# Redesigning a nanobody against PNO1, round by round

The target is the pre-rRNA-processing protein PNO1 from Hamiltosporidium.

Target sequence: MESQEIKSVKIPFYKHNLIKKEWFKIYTPIVNHCYLQLRMNLATHSIDLRATPHTKDLSVLTRVEQYINSIIIGFNPEDIVDMLSDSNIYYDSFNFSEVKTLKNEHLPRAIGRVVGREGKTKKAIELATKTKILVMDSNVHIIGRSEGIEIAKDSICRLIMGSQPGKIYNRLRIISSKLKDKHFGFEIIKNDKN

Starting nanobody, numbered sequentially along the chain: QVQLVESGGGLVQAGDSLRVSCAGSGFDLDKYAMGWFRQAPGKEREFVASIFDDDGISYADSVRGRFTISRDNAESMMYLQMNSLKPEDTAVYYCAALEILEDGGYLPVAEVYWGQGTQVTVSS

Predicted starting complex, target first:
């Protein structure tokens, strides 16, 4: 008898309606790109994943697990779907307190610097680094390629430490020029021959 | 035997509204997640909207606020009301169904069931 690897992703109770709402966006790319079986398991409050004979690489289970967890965290499925087909797209996270101890009014001010007015600072970092960033209270979640994640983390850490957004924009402009000279982000969407 | 038939496509002007319909047969609509996808010439089929139950509605960002999905389980119908249409909405619109398994087993490699499509053309 052959054992089959199974992964289960727990769904917090308050997220069950989110998962039902997004089910087509979750199910369809996993089946089409990863060749996995999946189900919503109401007895265990989880999504269960199992490899099939068509699954080419069992590491795909870990990528799919991270994809689903990222949706649970709050990422839009459409923004992160490339994670399923590109093994070089990663998830990373950290808390503001890992950078600097912030008490009382200093924490909301640091969050405000990272996000910026109308989200402009966060959006500028995302565009320059080809990442997707969520800031949830004092927690930062980043999805992208490892170089982009490192640059985004550095930019956010500098903002937490008190750097002005203008200095960050100038730094990002120089780095973004270097990143555009690479194949960064342009190959994630198109894999038409596979 | 799941069968899906779309209707209601046509030619309209930018800014107009249009309602497309999907008639389902061979299944209980309330046991399926239902959805709309579209395919423009030379492009991959893309997600538009889905409905799981009354609270499980999702839209693509490009159509949110303009399109409304609904269904009538008694009549075995699903609808897509498309308002404020733009030329980039021009596509063949496909109805889709995906069985919902609630307990007790892994899905087989589940097929998304597709209709034959209805053409929507939005001229500028």
């Amino acid at each position: 008898m052959e054992s089959q690897e199974i992964k289960s992703v727990k769904i917090p109770f308050y997220k069950h309606n989110l998962i039902k709402k997004e089910w087509f966006k979750i199910y369809t790319p996993i089946v089409n790109h990863c060749y996995l079986q999946l189900r919503m398991n109401l007895a265990t409050h989880s999504i269960d994943l199992r490899a099939t004979p068509h699954t080419k690489d069992l590491s795909v289970l870990t990528r799919v697990e991270q994809y689903i967890n990222s949706i649970i965290i709050g990422f839009n499925p459409e923004d992160i779907v490339d994670m399923l087909s590109d093994s070089n797209i990663y998830y990373d996270s950290f808390n503001f307190s890992e950078v600097k101890t912030l008490k009382n009014e200093h924490l909301p001010r640091a969050i405000g610097r990272v996000v910026g007015r109308e989200g402009k600072t966060k959006k500028a970092i995302e565009l320059a680094t080809k990442t997707k960033i969520l800031v949830m209270d004092s927690n930062v979640h980043i999805i992208g390629r490892s170089e982009g994640i490192e640059i985004a983390k550095d930019s956010i850490c500098r903002l937490i430490m008190g750097s002005q957004p203008g200095k960050i924009y100038n730094r990002l402009r120089i780095i973004s020029s270097k990143l555009k000279d690479k194949h960064f982000g342009f190959e994630i969407i198109k894999n038409d021959k596979n | 035997q799941v069968q899906l038939v779309e209707s209601g496509g046509g030619l309209v002007q930018a800014g107009d509204s249009l309602r497309v319909s999907c008639a389902g047969s061979g299944f209980d609509l309330d046991k399926y997640a239902m959805g709309w996808f579209r395919q423009a010439p030379g492009k991959e089929r893309e997600f538009v909207a889905s409905i799981f139950d009354d609270d499980g509605i999702s839209y693509a960002d490009s159509v949110r606020g303009r399109f409304t999905i609904s269904r009538d389980n008694a009549e075995s119908m699903m609808y897509l009301q498309m308002n404020s249409l733009k030329p980039e909405d021009t596509a063949v619109y496909y109805c889709a169904a995906l069985e919902i398994l609630e307990d007790g087993g892994y899905l087989p490699v589940a097929e998304v069931y597709w209709g034959q499509g209805t053409q929507v053309t939005v001229s500028s």

Both the structures and the binding outcomes here are computed from modeled complexes of nanobody and target; none of them has been measured.

## Round 1: G56F/V109R

Does G56F/V109R raise, lower or preserve predicted binding to the target? It should preserve it: the variant comes out about level with the starting design. G56, in CDR2, only grazes the target's K21, while V109, in CDR3, rests against the target's Q37. The model gives no trustworthy placement for F56 or R109. Perhaps neither original contact matters much, though two opposing effects could also cancel. The starting design stays on as the parent sequence.

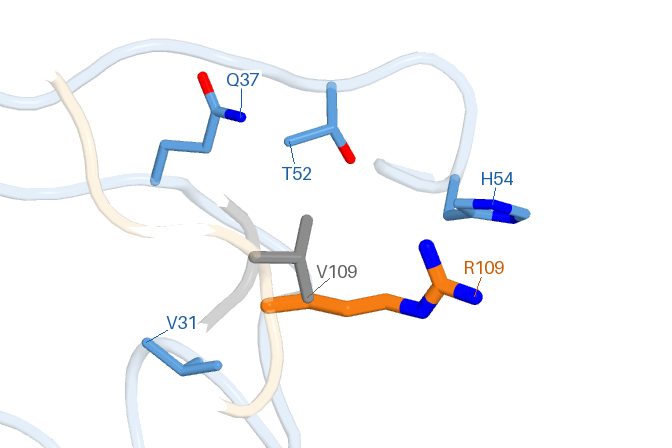
Close-up of V109R, with the old side chain in gray, the new one in orange and target residues V31, Q37, T52 and H54 in blue. Only one of the repeated predictions is pictured each time, with dashes for its possible hydrogen bonds; the text counts only contacts that most of the models share.

## Round 2: S58V/Y106V

After S58V/Y106V, is the binder predicted to hold the target more or less avidly? Less avidly, by a plain margin. In the parent sequence, S58 in CDR2 sits against the target's K21 and hydrogen-bonds to its E22 and K25. Y106 in CDR3 lies against I6, R39 and R50 of the target. The variant's own contacts can't be read with confidence, but valine's side chain can't hydrogen-bond and has no aromatic ring, so either mutation may cost something. The pair doesn't show which matters more, and neither is kept.

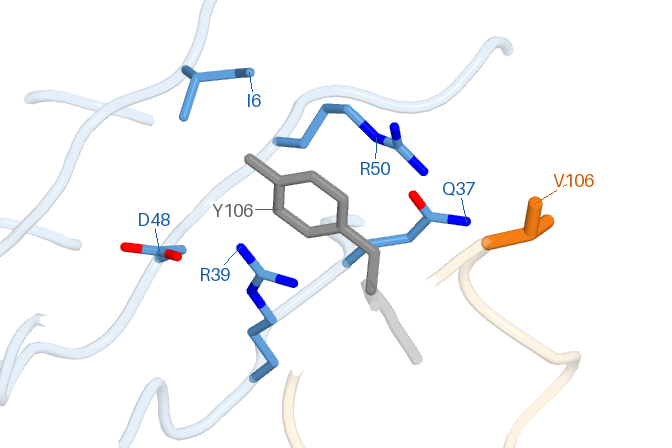
Close-up of Y106V, laid onto the earlier design's pose, with target residues I6, Q37, R39, D48 and R50.

## Round 3: A33I

How does the A33I variant stack up against the parent sequence on predicted binding? Ahead of it, clearly. A33, in CDR1, touches the target's F24. I33 keeps that contact and also reaches W23 next door. The likely reason is size: isoleucine offers more greasy surface to two aromatic residues. As the only mutation in the round, A33I earns the predicted gain itself, and it joins the parent sequence.

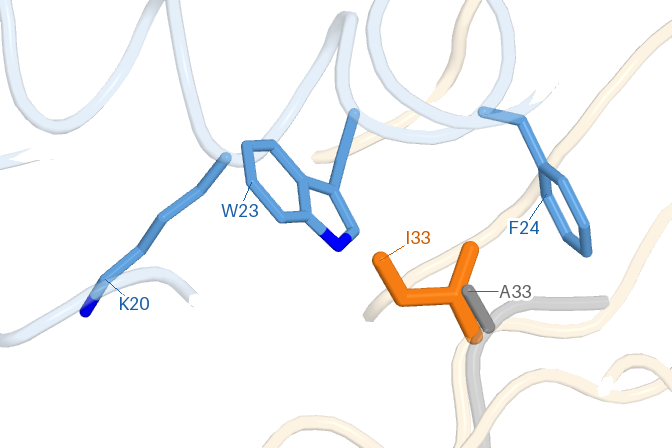
Close-up of A33I, with target residues K20, W23 and F24.

## Round 4: I57T/G105E

Is the I57T/G105E variant predicted to be an improvement on the parent sequence? No, it is a large step backward. I57, in CDR2, has a light contact with the target's K21, and G105, in CDR3, has a similarly light one with R39. The new side chains can't be placed reliably. On charge alone, a glutamate near R39 ought to be welcome, so these contacts don't explain so steep a drop. The parent sequence is unchanged.

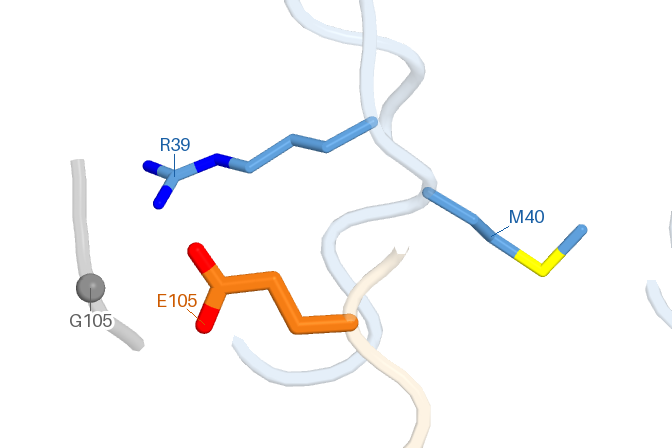
Close-up of G105E, laid onto the earlier design's pose, with target residues R39 and M40.

## Round 5: L98V/G105L

What does L98V/G105L do to the binder's predicted binding? It impairs it severely. L98, in CDR3, nestles against three aromatic residues of the target: W23, F24 and Y27. G105 again makes only slight contact with R39. The variant's pose is uncertain, but valine is shorter than leucine and may cover that aromatic patch less well. The change at G105 could be just as responsible. Both mutations are dropped.

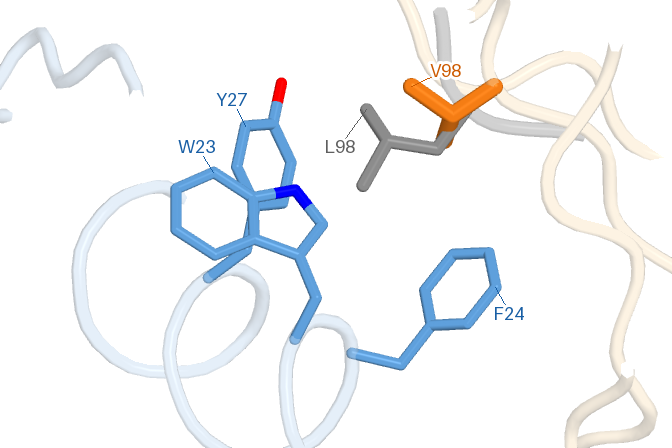
Close-up of L98V, with target residues W23, F24 and Y27.

## Round 6: P108H

Does P108H raise, lower or preserve predicted binding? It lowers it, and by a lot. P108 is in CDR3, where its one contact is a faint one with the target's R39. Since this mutation is alone, the predicted loss belongs to it, yet losing so small a contact hardly accounts for the damage. With no dependable pose for H108, the cause stays open. P108 remains in the parent sequence.

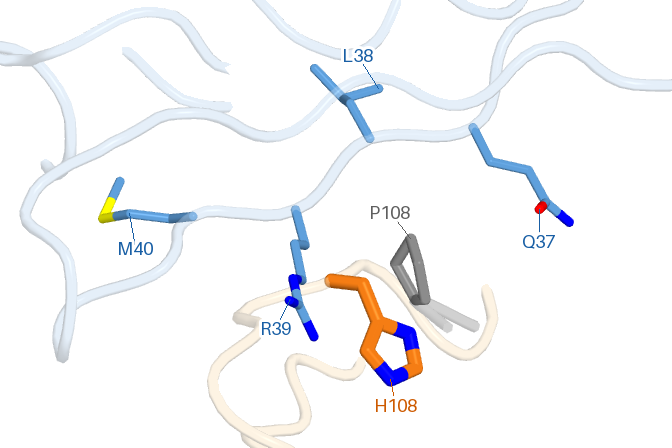
Close-up of P108H, laid onto the earlier design's pose, with target residues Q37, L38, R39 and M40.

## Round 7: I57R/A96P

After I57R/A96P, does the model expect the binder to grip the target more or less avidly? Far less avidly. I57, in CDR2, brushes the target's K21, and A96, in CDR3, brushes F24. The model can't settle where R57 and P96 go. An arginine beside K21 would bring two positive charges together, which may be part of the trouble, but the proline's share can't be separated out. The parent sequence carries on as it was.

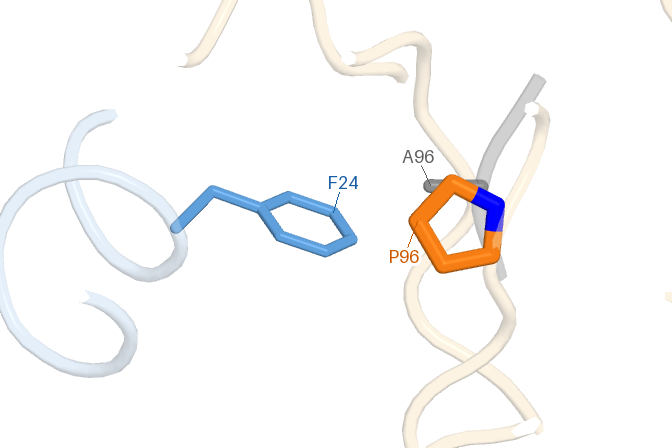
Close-up of A96P, with target residue F24.

## Round 8: S50A/L107I

Where does the S50A/L107I variant stand against the parent sequence on predicted binding? Far behind it. S50, in CDR2, lies against the target's F24, and L107, in CDR3, has a glancing contact with R39. Both mutations look mild: serine to alanine drops a hydroxyl, and leucine to isoleucine only rearranges a greasy side chain. The known contacts don't explain such a heavy predicted loss, and the variant's pose is too unsure to help. Neither mutation is kept.

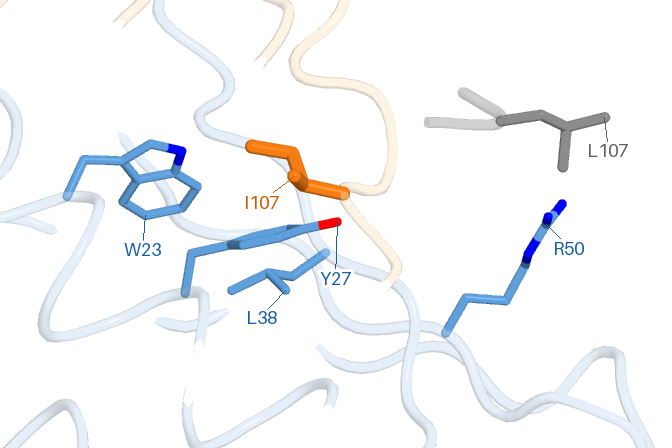
Close-up of L107I, laid onto the earlier design's pose, with target residues W23, Y27, L38 and R50.

## Round 9: G56D/S58P

Would G56D/S58P be a predicted improvement on the parent sequence? No, the model puts it far behind. Both residues are in CDR2. G56 skims the target's K21, while S58 sits against K21 and hydrogen-bonds to E22. Proline's side chain can't hydrogen-bond, so losing that link is a reasonable suspect. An aspartate near K21 looks favorable on charge, but with no firm pose its effect can't be judged here. The parent sequence keeps G56 and S58.

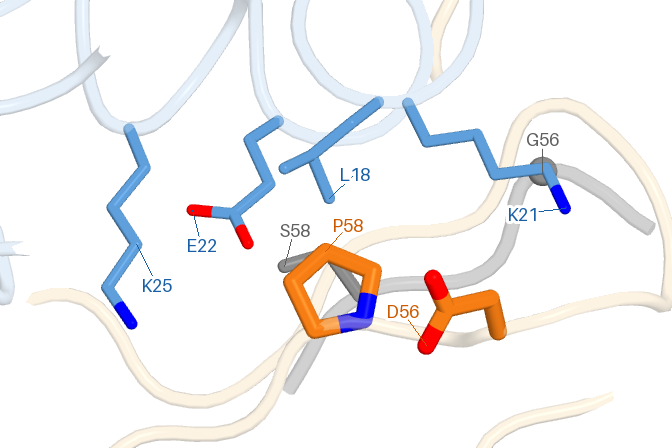
Close-up of S58P and G56D, with target residues L18, K21, E22 and K25.

## Round 10: S58N/L98G

What does S58N/L98G do to predicted binding? It impairs it badly. S58 in CDR2 has the same contacts as before, with K21 and E22 of the target, and L98 in CDR3 lies against W23, F24 and Y27. Asparagine can still hydrogen-bond, whereas glycine has no side chain to set against the aromatic patch. That makes L98G the more natural suspect, though the round doesn't prove it, and the new pose is unclear. Both mutations are left behind.

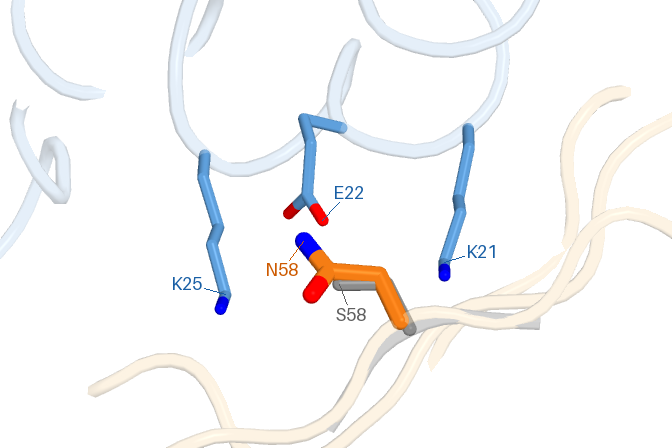
Close-up of S58N, laid onto the earlier design's pose, with target residues K21, E22 and K25.

## Round 11: I100F/Y106W

Does I100F/Y106W raise, lower or preserve predicted binding? It raises it, by a wide margin. Both residues are in CDR3. I100 has no lasting contact with the target, while F100 lies against K20, W23 and M40. Y106 touches R39, and W106 spreads over Q37, L38, R39, D48, L49 and R50. Larger aromatic side chains probably suit this mix of greasy and charged surface. There are small trades elsewhere: L98 loses W23, while A96 firms up its contact with F24. The two mutations share the credit, and both join the parent sequence.

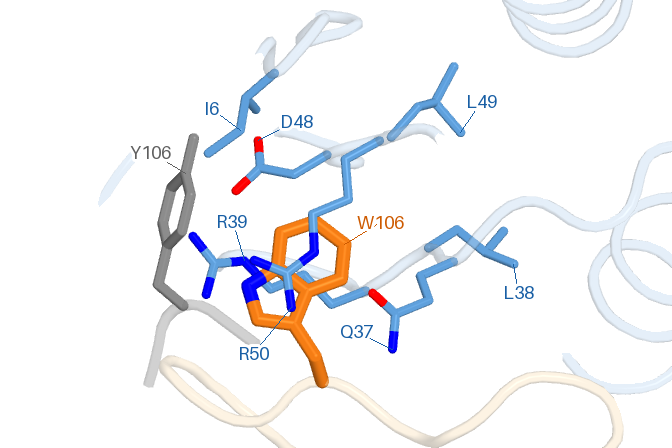
Close-up of Y106W, with the old binder laid onto the new pose and target residues I6, Q37, L38, R39, D48, L49 and R50.

## Round 12: G105V/P108G

With G105V/P108G in place, is the binder predicted to bind more or less avidly? More avidly, by a plain margin. Both positions are in CDR3. V105 still has only light contact, now with the target's L38 as well as R39. P108 grazes Y27 and Q37, whereas G108 makes a backbone hydrogen bond to Y27. Glycine's freer backbone may help there. Elsewhere, the binder's E44 gains a hydrogen bond to H33, while L107 loses its backbone hydrogen bond to Q37. The credit can't be divided, and both mutations are carried forward.

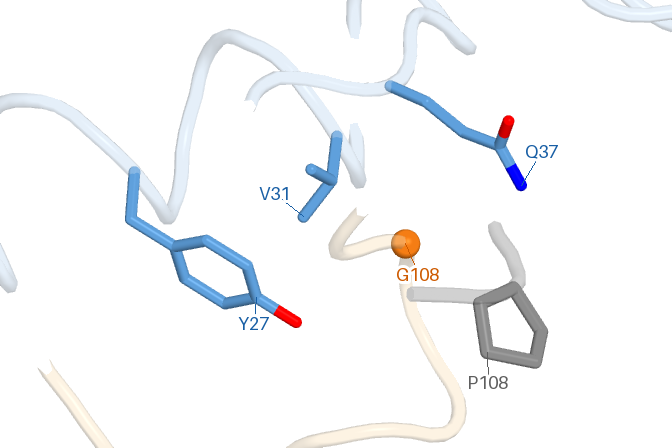
Close-up of P108G, with target residues Y27, V31 and Q37.

## Round 13: F52T/G56D

How does F52T/G56D compare with the parent sequence on predicted binding? It moves ahead, clearly. Both residues are in CDR2. T52 keeps the contact F52 had with the target's K20, and D56 settles against K21, which G56 only grazed. The unchanged neighbors D53 and D54 now form salt bridges with K20, and I33 reaches K20 too. In exchange, G104 loses a backbone hydrogen bond with M40. An acidic loop facing lysines is a sensible explanation, though the two mutations can't be told apart. Both enter the parent sequence.

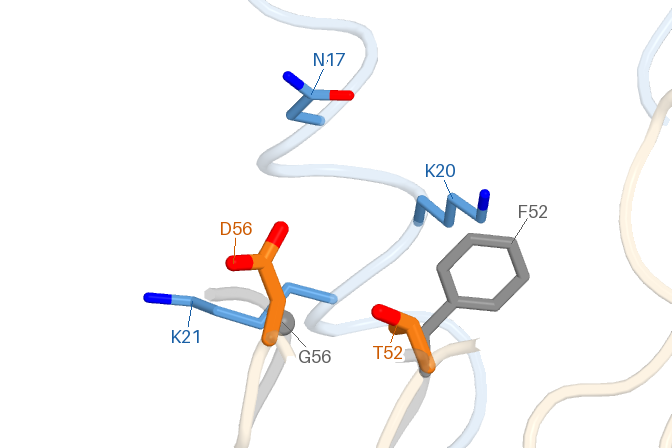
Close-up of F52T and G56D, with target residues N17, K20 and K21.

## Round 14: L101D/W106Y

Is L101D/W106Y predicted to improve on the parent sequence? No, the two are roughly equal. Both residues are in CDR3. L101 touches the target's M40, while D101 touches L42 instead. Y106 gives up W106's contacts with I6 and L49 but keeps Q37, L38, R39, D48 and R50. Tyrosine is also a large aromatic, which may be why so little changes. The parent sequence keeps L101 and W106.

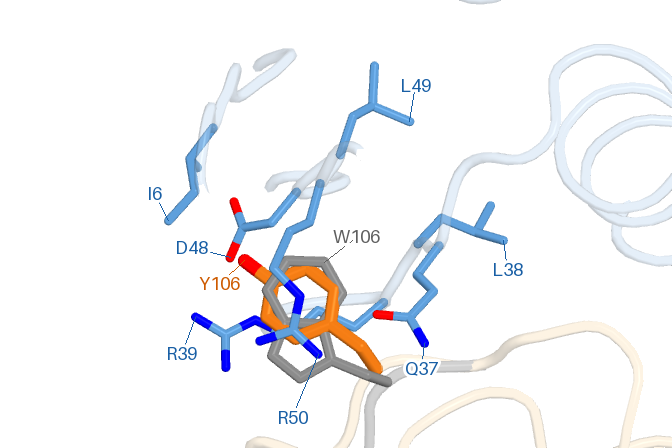
Close-up of W106Y, with target residues I6, Q37, L38, R39, D48, L49 and R50.

## Round 15: L101A/G108M

What does L101A/G108M do to the binder's predicted binding? It weakens it, by a plain margin. In CDR3, L101 trades M40 of the target for L42 when it becomes alanine. M108 keeps G108's backbone hydrogen bond to Y27 and adds contact with Q37, and V109 gains a backbone hydrogen bond to Y27. On paper that is more contact, not less, so the contacts don't explain the loss. Neither mutation is adopted.

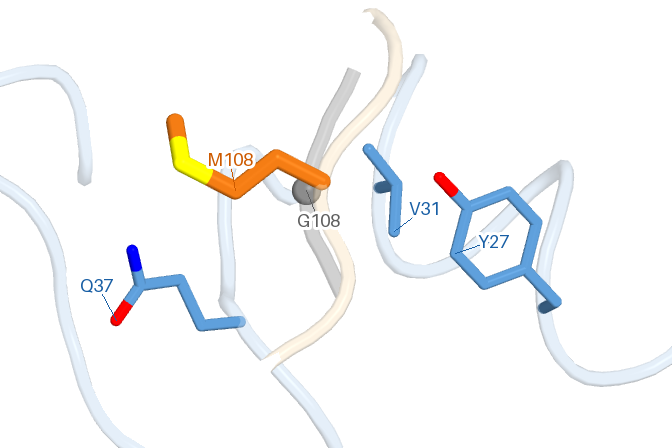
Close-up of G108M, with target residues Y27, V31 and Q37.

## The final design

The overall best is the design from round 13, which carries A33I, F52T, G56D, I100F, G105V, Y106W and P108G. It is predicted to bind far better than the starting design, and its modeled interface is a confident one.

Final sequence: QVQLVESGGGLVQAGDSLRVSCAGSGFDLDKYIMGWFRQAPGKEREFVASITDDDDISYADSVRGRFTISRDNAESMMYLQMNSLKPEDTAVYYCAALEFLEDGVWLGVAEVYWGQGTQVTVSS

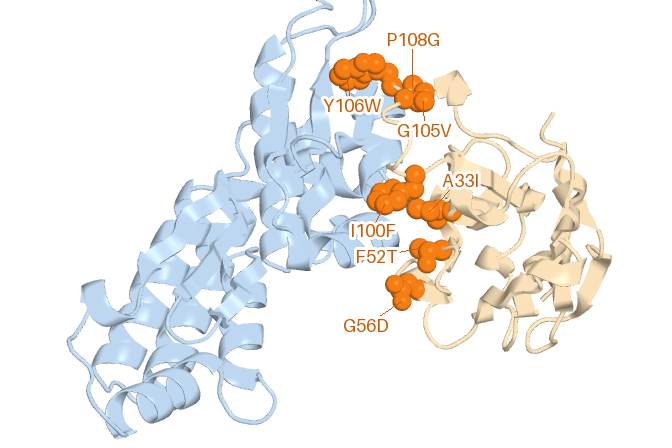
The whole final complex, target in pale blue and binder in pale orange, with the side chains that differ from the start shown as orange spheres.

## What this target wants from a binder

The predictions favor greasy side chains around the target's W23, F24 and Y27. Isoleucine at position 33 is the best-supported choice, because it was tested alone. Leucine at 98 looks worth keeping, since both smaller replacements came with large predicted losses, though always beside a second mutation.

At position 106, they favor a large aromatic over the target's Q37 to R39 and D48 to R50. Tryptophan arrived with a large gain shared with F100, tyrosine held level alongside L101D, and valine fell behind alongside S58V. F100 adds contact with H16, I19, K20 and W23.

CDR2 faces K20, K21 and K25, where acidic and hydrogen-bonding side chains look suitable. D53, D54 and D56 fit that picture, but G56D succeeded only alongside F52T and failed alongside S58P. Serine at 58 is the safe choice: valine, proline and asparagine all sat in losing pairs.

As for what to avoid, histidine at 108 is the clearest case, having failed alone; glycine did well there together with G105V. Replacing I57 also looks risky, as threonine and arginine both appeared in pairs with large predicted losses, and adding positive charge near the lysines has little to recommend it.